Substitutions in a nanobody against an ArsR family regulator

The target is an ArsR family transcriptional regulator from the TACK group of archaea: MNEEILTNISVIFNALGNPTRLKILKIVSESSRPLHIKAISRMLKMRYTAVYRHVSILKNAGLVTIYEVGRSRVVSIAKPELINELLNFATKLT

The starting binder is a nanobody (VHH) of 126 residues: QVQLQESGGGLVQAGGSLRLSCAASGGTSGIVAMAWFRQAPGKAREFAAGIDWSSGSTDYEDSVKGRFTISRDNAKNTMYLQMNSLKPEDTAVYYCAARRGVFQLSLSDESDYNYWGKGTQVTVSS

Folding the sequences together gives this model.
Amino acid sequence: MNEEILTNISVIFNALGNPTRLKILKIVSESSRPLHIKAISRMLKMRYTAVYRHVSILKNAGLVTIYEVGRSRVVSIAKPELINELLNFATKLT
Amino acid sequence: QVQLQESGGGLVQAGGSLRLSCAASGGTSGIVAMAWFRQAPGKAREFAAGIDWSSGSTDYEDSVKGRFTISRDNAKNTMYLQMNSLKPEDTAVYYCAARRGVFQLSLSDESDYNYWGKGTQVTVSS
């Protein structure tokens, strides 16, 4: 098995291994528009810097994209159909 | 915003067939499931059929299995419900529903769908 593939898969599962990041994925994926980090912060009652840290972990795993729009950072889900399938299989393990 | 438009309803005699369509427009990327729900007069809205948008897996309410077939056309962003061997008990308003977002846990759970059409009337006469 290729070590690069093992590393990449590990990064993905590490990013998903946190309830807060799962909540962020859910609310971002439900929105038809990219969500401002400030909006995610308000919805989760979390400080901006904490949300940004979580979103950065998700971005580094390729699960979300972050764009700058003016002075704001907005977040959208990458590959929502594939992520949905993965999470649904994980739910069956519970 | 995802917008859903149903069509194909009408009056049909028992034993007949109808084909419903639901066209999705607006932010349709990220739709993970679509379904048909129906509401008979004086009754709660109930699941009829659903389809996972990625895998194509389907689910059906027991009373419609073998008579109804849900399908999709990805190129047109359209879901269909082929209804055969119709019975007077199938008389209802049929609603198209869609889920945008991850964690679509059940095709049959009304609370999992966050976008809804206005419905189309199906009337089956004896």
């Amino acid at each position: 098995m290729n070590e690069e593939i093992l590393t990449n898969i590990s990064v993905i599962f590490n990013a998903l291994g946190n309830p807060t990041r799962l909540k962020i994925l859910k609310i971002v994926s439900e929105s038809s528009r990219p969500l401002h980090i400030k909006a995610i912060s308000r919805m989760l009652k979390m400080r901006y810097t904490a949300v940004y840290r979580h979103v950065s972990i998700l971005k580094n795993a390729g699960l979300v994209t972050i764009y700058e729009v003016g002075r704001s950072r907005v977040v959208s889900i990458a590959k929502p159909e594939l992520i949905n399938e993965l999470l649904n299989f994980a739910t069956k393990l519970t | 915003q995802v917008q859903l438009q149903e069509s194909g309803g009408g009056l049909v005699q028992a034993g007949g067939s109808l084909r419903l369509s639901c066209a999705a427009s607006g932010g349709t990327s990220g739709i993970v499931a679509m379904a048909w729900f129906r509401q008979a007069p004086g009754k709660a809205r109930e699941f009829a059929a659903g389809i996972d948008w990625s895998s194509g897996s389907t689910d059906y309410e027991d009373s419609v299995k073998g008579r109804f077939t849900i399908s999709r056309d990805n190129a047109k962003n359209t879901m269909y419900l082929q209804m055969n061997s119709l019975k007077p008990e199938d008389t209802a308003v049929y609603y198209c529903a869609a889920r945008r977002g991850v964690f679509q846990l059940s095709l049959s759970d009304e609370s999992d769908y966050n976008y809804w059409g206005k419905g189309t009337q199906v009337t089956v006469s004896s």

The site is mostly helical. It combines the target's nonpolar Leu22, Leu25, Ile77, Pro80, Ile83 and Leu87 with its polar or charged Lys26, Ser29, Glu30, Glu81, Asn84, Asn88 and Thr91, and a loop carrying Ser31 and Ser32. Numbering runs sequentially along each chain, not by an antibody scheme.

All structures and binding effects here are model predictions, and experiments might show something different. Each candidate is built from and compared with the incumbent, the best design so far.

The first candidate changes binder Val32 in CDR1 and Tyr115 in CDR3 to Arg. Their original contacts are unknown because the starting design cannot be placed reliably. Against the incumbent, the variant loses on predicted affinity. It too lacks a dependable pose, so contacts offer no explanation.

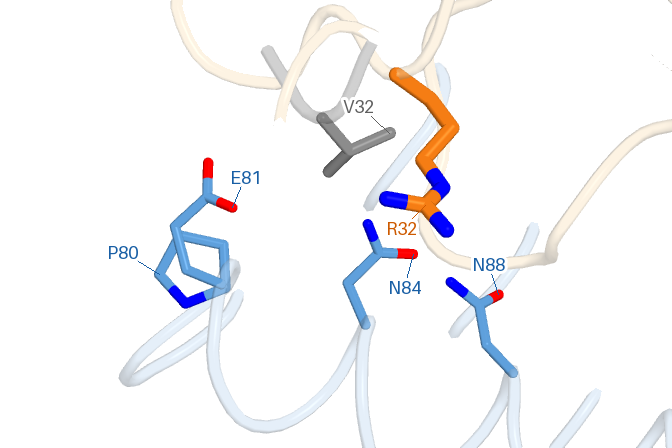
Val32 to Arg near target Glu81 and Asn84, with the old side chain gray, the new one orange and target residues blue. These views use one predicted model apiece and draw its polar contacts as dashes; the text goes by what most predictions agree on, which may be fewer bonds.

Again from the start, three CDR3 residues change: Arg99 to Tyr, Gln104 to Pro and Tyr115 to Arg. In this model, they leave the nanobody far better at binding, and it becomes the incumbent. A pose emerges in which Tyr99 packs against and hydrogen-bonds to target Glu30, Pro104 rests on target Leu87, Asn88 and Thr91, and Arg115 hydrogen-bonds to target Ser32 and the Glu30 backbone. No substitution can take the credit alone.

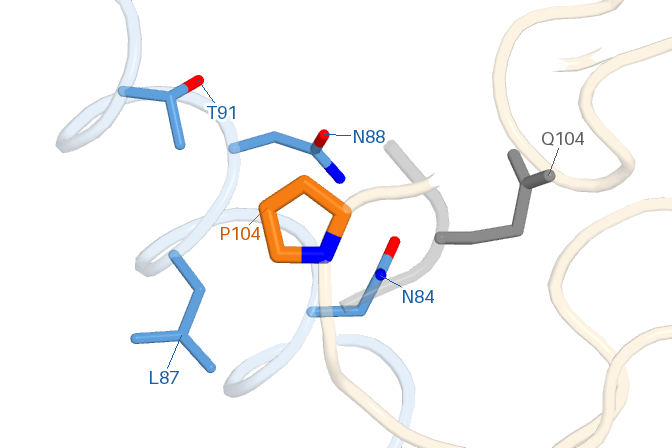
Gln104 to Pro near target Leu87, Asn88 and Thr91.

Binder Pro104 to Leu replaces the ring lying on those three helical residues. The computed verdict is detrimental. Leucine only grazes target Asn84 and Asn88, although binder Ser54 gains contact with target Glu81. The compact ring probably fits this surface better.

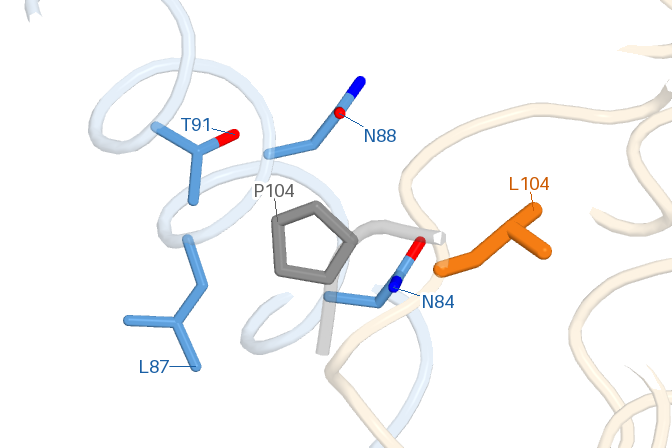
Pro104 to Leu near target Asn84, Leu87, Asn88 and Thr91.

Next, binder Ser29, which brushes target Pro80 and Glu81, changes to Glu, and Asn114, which brushes target Glu30, to Tyr. The predicted effect on binding is a large reduction. No reliable pose remains. An acid beside Glu81 may be unfavorable, but either substitution could be responsible.

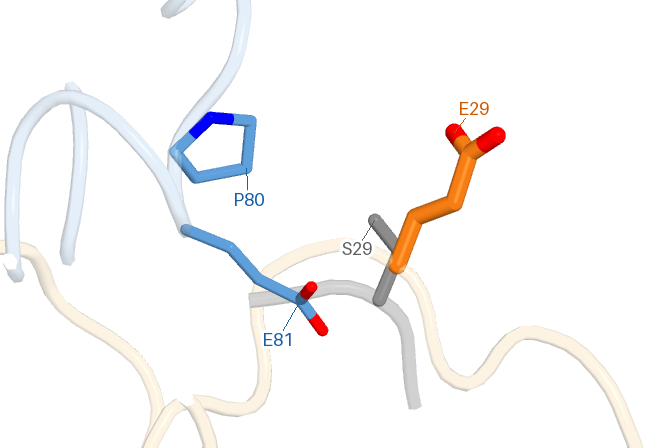
Binder Ser29 to Glu near target Pro80 and Glu81.

Binder Tyr99 to His alters a partner of target Glu30, and comes with Val102 to Arg. The valine nestles among target Ser29, Ile77, Pro80, Ile83, Asn84 and Leu87, its backbone hydrogen-bonded to Ser29 and Asn84. The variant loses heavily on predicted affinity. Its placement is uncertain, plausibly because a long, charged side chain suits this largely nonpolar pocket poorly.

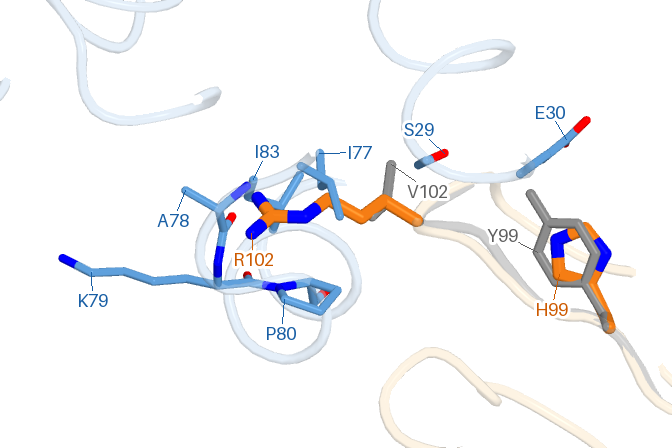
Val102 to Arg and Tyr99 to His, laid onto the earlier pose near target Ser29, Glu30, Ile77 and Pro80.

Another candidate combines Val32 to Tyr, Pro104 to Asn and Asn114 to Glu. On the target, the valine contacts Asn84, the proline covers the Leu87 patch and the asparagine skims Glu30. The modelled binder appears far worse at binding. It has no settled pose, and the three effects cannot be separated.

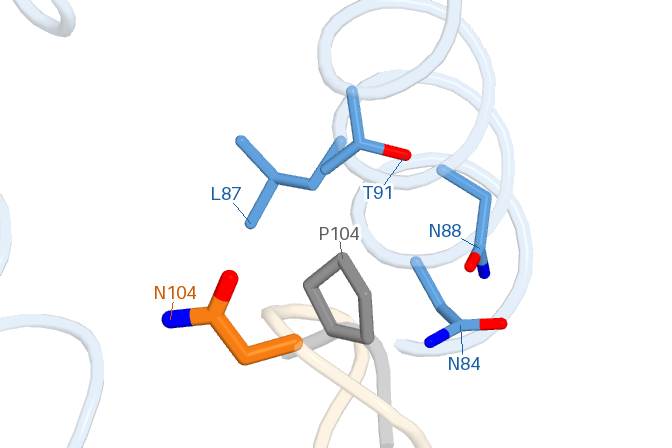
Pro104 to Asn, laid onto the earlier pose near target Leu87, Asn88 and Thr91.

Binder Ser29 to Gly and Val32 to Tyr, facing the target's Pro80 to Asn84 stretch, accompany Phe103 to Gly. The phenylalanine lies against target Leu22, Leu25, Lys26 and Leu87. The computed verdict is strongly detrimental, with no trustworthy pose. Losing the ring's broad nonpolar contact is a likely contributor.

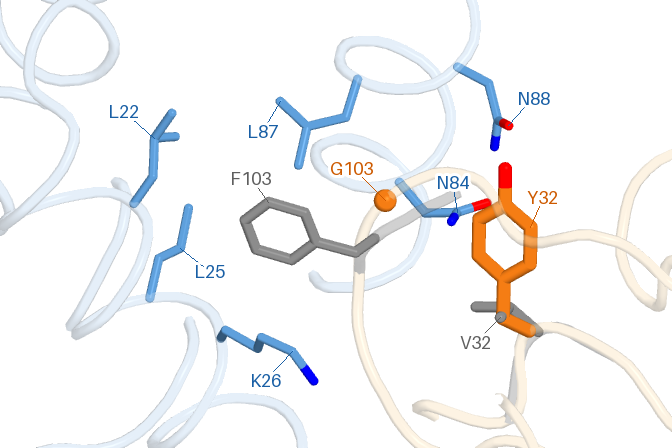
Phe103 to Gly and Val32 to Tyr, laid onto the earlier pose near target Leu22, Leu25, Lys26 and Asn84.

Binder Ser29 to Phe, beside target Pro80, is paired with Val102 to Gln in the pocket. The expected effect on binding is a steep reduction. The model cannot place the variant, perhaps because burying a polar amide among nonpolar residues is costly.

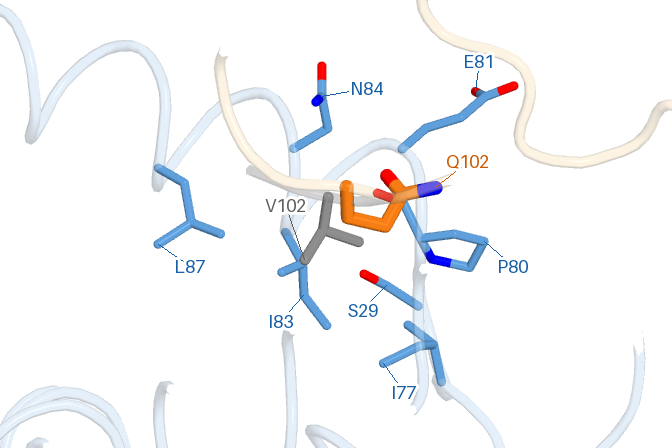
Val102 to Gln near target Ile77, Pro80, Ile83 and Leu87.

Binder Asn114 to Asp, made alone, changes a residue in only glancing contact with target Glu30. The variant loses heavily on predicted affinity, and its pose becomes uncertain. Repulsion from Glu30 could explain Asp and the earlier Glu, but not Tyr, so the asparagine may have a role that its contacts do not reveal.

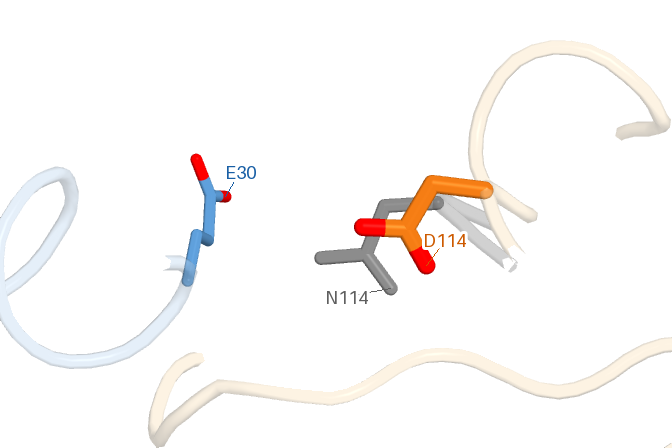
Asn114 to Asp near target Glu30.

Binder Gly30, which just reaches target Pro80, now changes to Trp, and the pocket residue Val102 to Thr. In this model, the pair leaves the nanobody much worse at binding, without a clear pose. Threonine resembles valine in shape but brings a hydroxyl that the pocket may disfavor. The bulky tryptophan could also interfere.

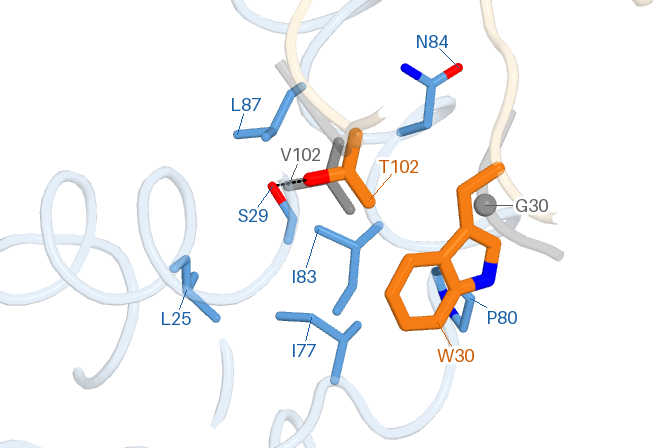
Val102 to Thr and Gly30 to Trp near target Ile77, Pro80 and Ile83.

Val102 to Thr returns with Phe103 to Leu, which replaces the ring against target Leu22 and Leu25. The predicted verdict is severely detrimental. The pose is again unresolved, possibly because two adjacent nonpolar contacts weaken together.

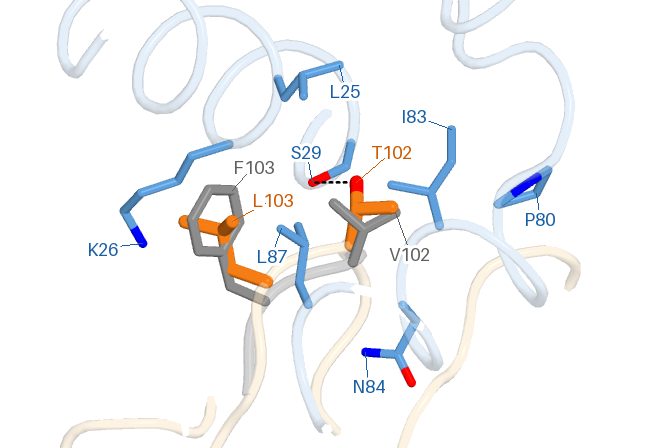
Val102 to Thr and Phe103 to Leu near target Leu25, Lys26, Ile83 and Leu87.

Binder Gly26, which has no steady target contact, changes to Lys, while Val102 in the pocket changes to Ile. The predicted effect on binding is an improvement, and both substitutions enter the incumbent. Ile102 keeps the backbone hydrogen bonds and reaches target Leu25, although it no longer packs against Asn84. Lys26 finds no lasting partner, so better filling of the pocket is the likelier cause, though it is not tested alone.

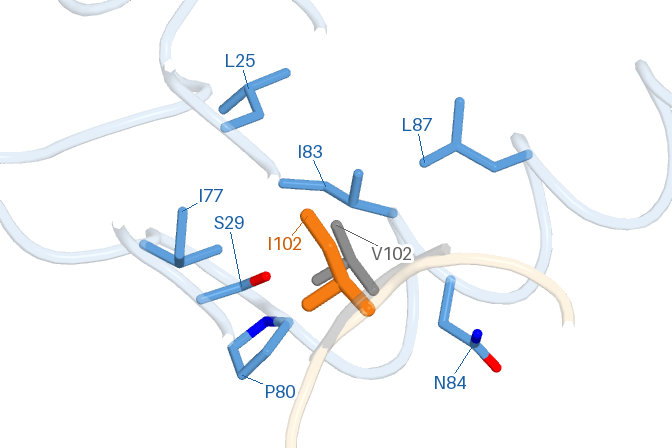
Val102 to Ile near target Leu25, Ile77, Pro80 and Ile83.

The next candidate carries Arg100 to Asn, Phe103 to Tyr and Arg115 to Gln. Arg100 lies against target Glu30 and Ser31 and bonds to the Ser31 backbone, Arg115 bonds to target Glu30 and Ser32, and Phe103 covers the target leucines. The variant loses badly on predicted affinity and cannot be placed reliably. Shorter side chains may miss the loop, and a hydroxyl may suit the leucines poorly.

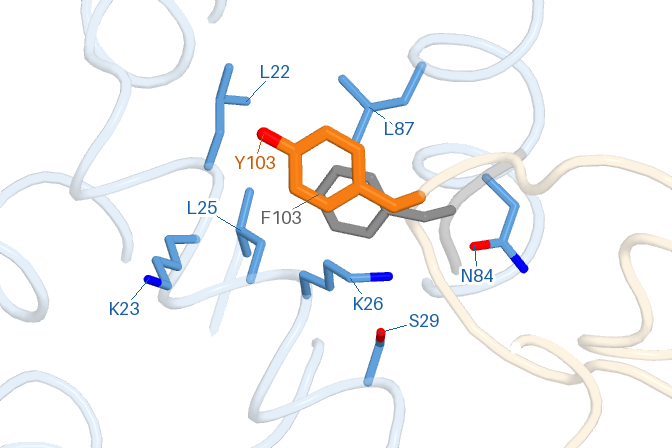
Phe103 to Tyr near target Leu22, Leu25, Lys26 and Leu87.

Binder Arg100 to Trp and Phe103 to Ile alter the same loop and leucine contacts. The modelled binder appears worse at binding. Trp100 bonds to the target Ser29 backbone, and Ile103 retains only target Lys26. Binder Gly30 gains a backbone bond to target Glu81, but Ile102 loses target Ile77 and Arg115 loses target Ser32. Isoleucine seems unable to span the patch as phenylalanine does.

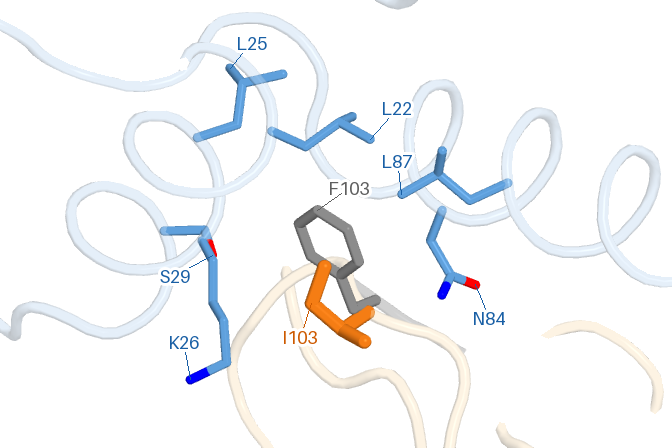
Phe103 to Ile near target Leu22, Leu25, Lys26 and Leu87.

Ile102 to Asn, Phe103 to Trp and Arg115 to Phe change the binder's contacts with the pocket, leucine patch and loop together. The computed verdict is strongly detrimental. No dependable pose survives, and added polarity, extra bulk or lost hydrogen bonds could each contribute.

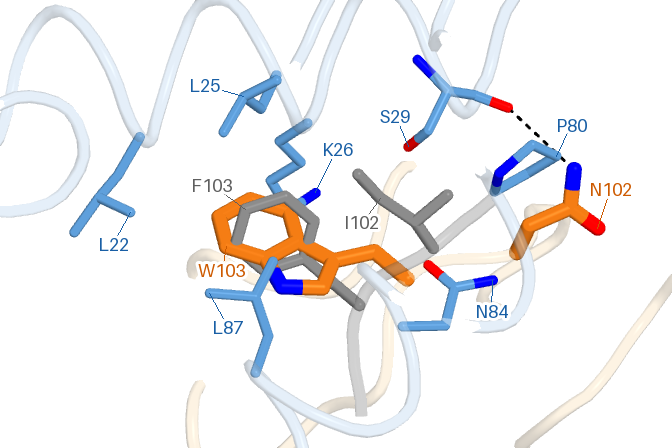
Phe103 to Trp and Ile102 to Asn near target Leu22, Leu25, Pro80 and Leu87.

Binder Arg115 to Tyr restores the starting residue where arginine bonds to target Ser32 and the Glu30 backbone. The predicted effect on binding is a reduction. Tyrosine keeps the Glu30 bond but loses Ser32, which bonds to the backbone of binder Gln1 instead. This single substitution shows that the model prefers arginine, probably because its flexible, multi-donor side chain reaches both partners.

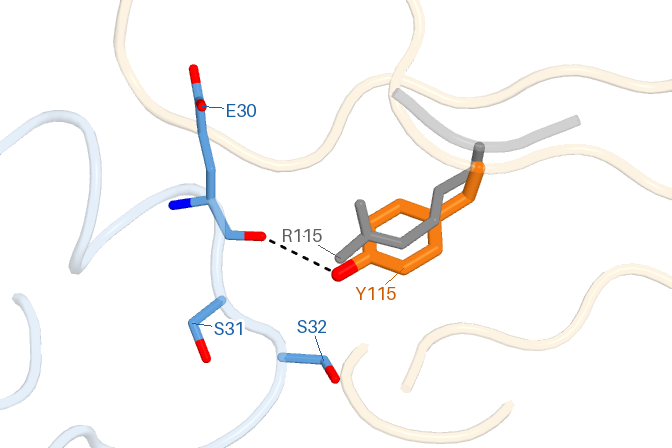
Arg115 to Tyr near target Glu30, Ser31 and Ser32.

Binder Val32 to Arg, now made alone, replaces a side chain resting on target Asn84. The variant wins on predicted affinity and becomes the incumbent. Arg32 keeps that contact and adds a salt bridge to target Glu81, which probably outweighs Ile102 losing contact with target Leu87. The first candidate fared worse with this same substitution, suggesting that its value depends on an already positioned CDR3.

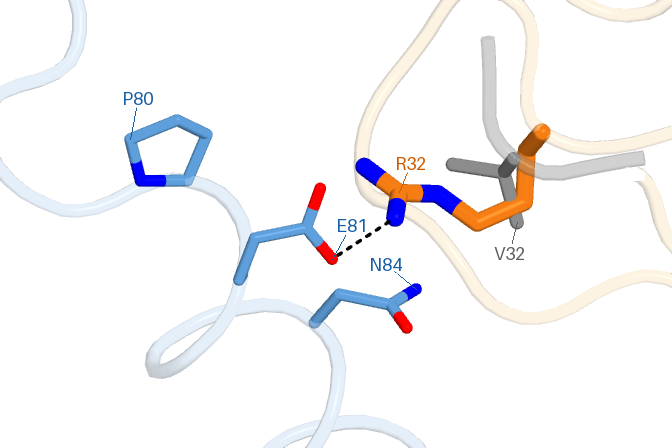
Val32 to Arg near target Pro80, Glu81 and Asn84.

Binder Ser29, now without steady target contact, changes to Thr, and Pro104, on target Leu87, Asn88 and Thr91, to Gly. In this model, the pair leaves the nanobody far worse at binding. Thr29 finds no partner, and Gly104 offers only a backbone bond to target Asn88. Ile102 regains target Leu87, while binder Gln1 loses target Ser32. The loss of proline's packing and rigidity is the likely cause.

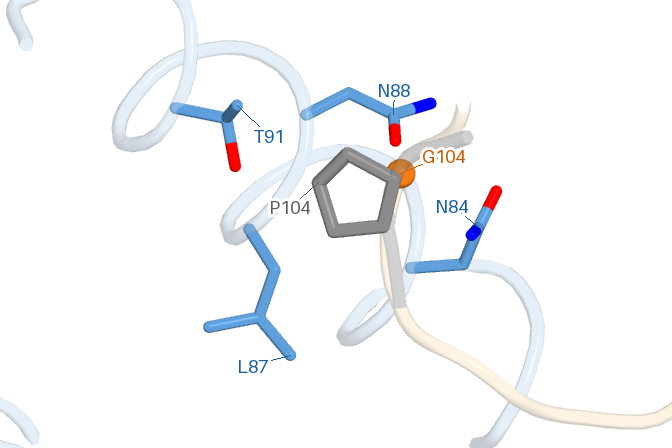
Pro104 to Gly near target Leu87, Asn88 and Thr91.

The best design carries Gly26 to Lys, Val32 to Arg, Arg99 to Tyr, Val102 to Ile, Gln104 to Pro and Tyr115 to Arg: QVQLQESGGGLVQAGGSLRLSCAASKGTSGIRAMAWFRQAPGKAREFAAGIDWSSGSTDYEDSVKGRFTISRDNAKNTMYLQMNSLKPEDTAVYYCAAYRGIFPLSLSDESDYNRWGKGTQVTVSS

It is predicted to bind far better than the start, with moderate confidence in the interface.

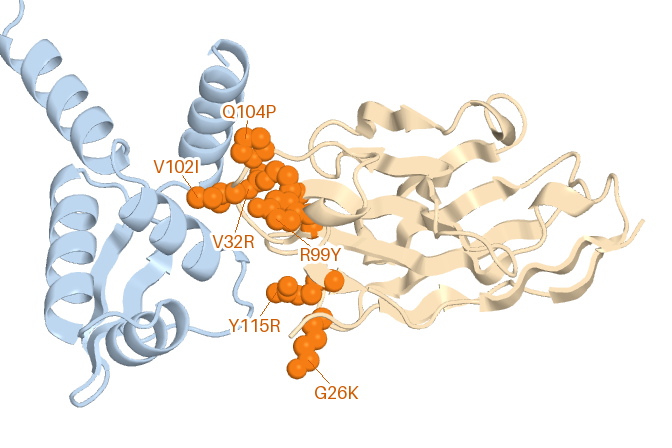
The final complex, with the target pale blue, the binder pale orange and side chains that differ from the start as orange spheres.

The predictions favor a nonpolar core in the binder's CDR3: Ile102 in the pocket, with backbone bonds to target Ser29 and Asn84, Phe103 across the target leucines, and a compact, rigid Pro104 against the helix. Around it they favor polar partners, with Tyr99 at target Glu30, Arg100 and Arg115 along the target's Glu30 to Ser32 stretch, and, once the core is seated, Arg32 opposite target Glu81. They argue against Leu at binder position 104, Asp at 114 and Tyr at 115. Polar or charged residues at 102, replacements for Phe103 and Gly at 104 also look best avoided, although that evidence comes from combined substitutions.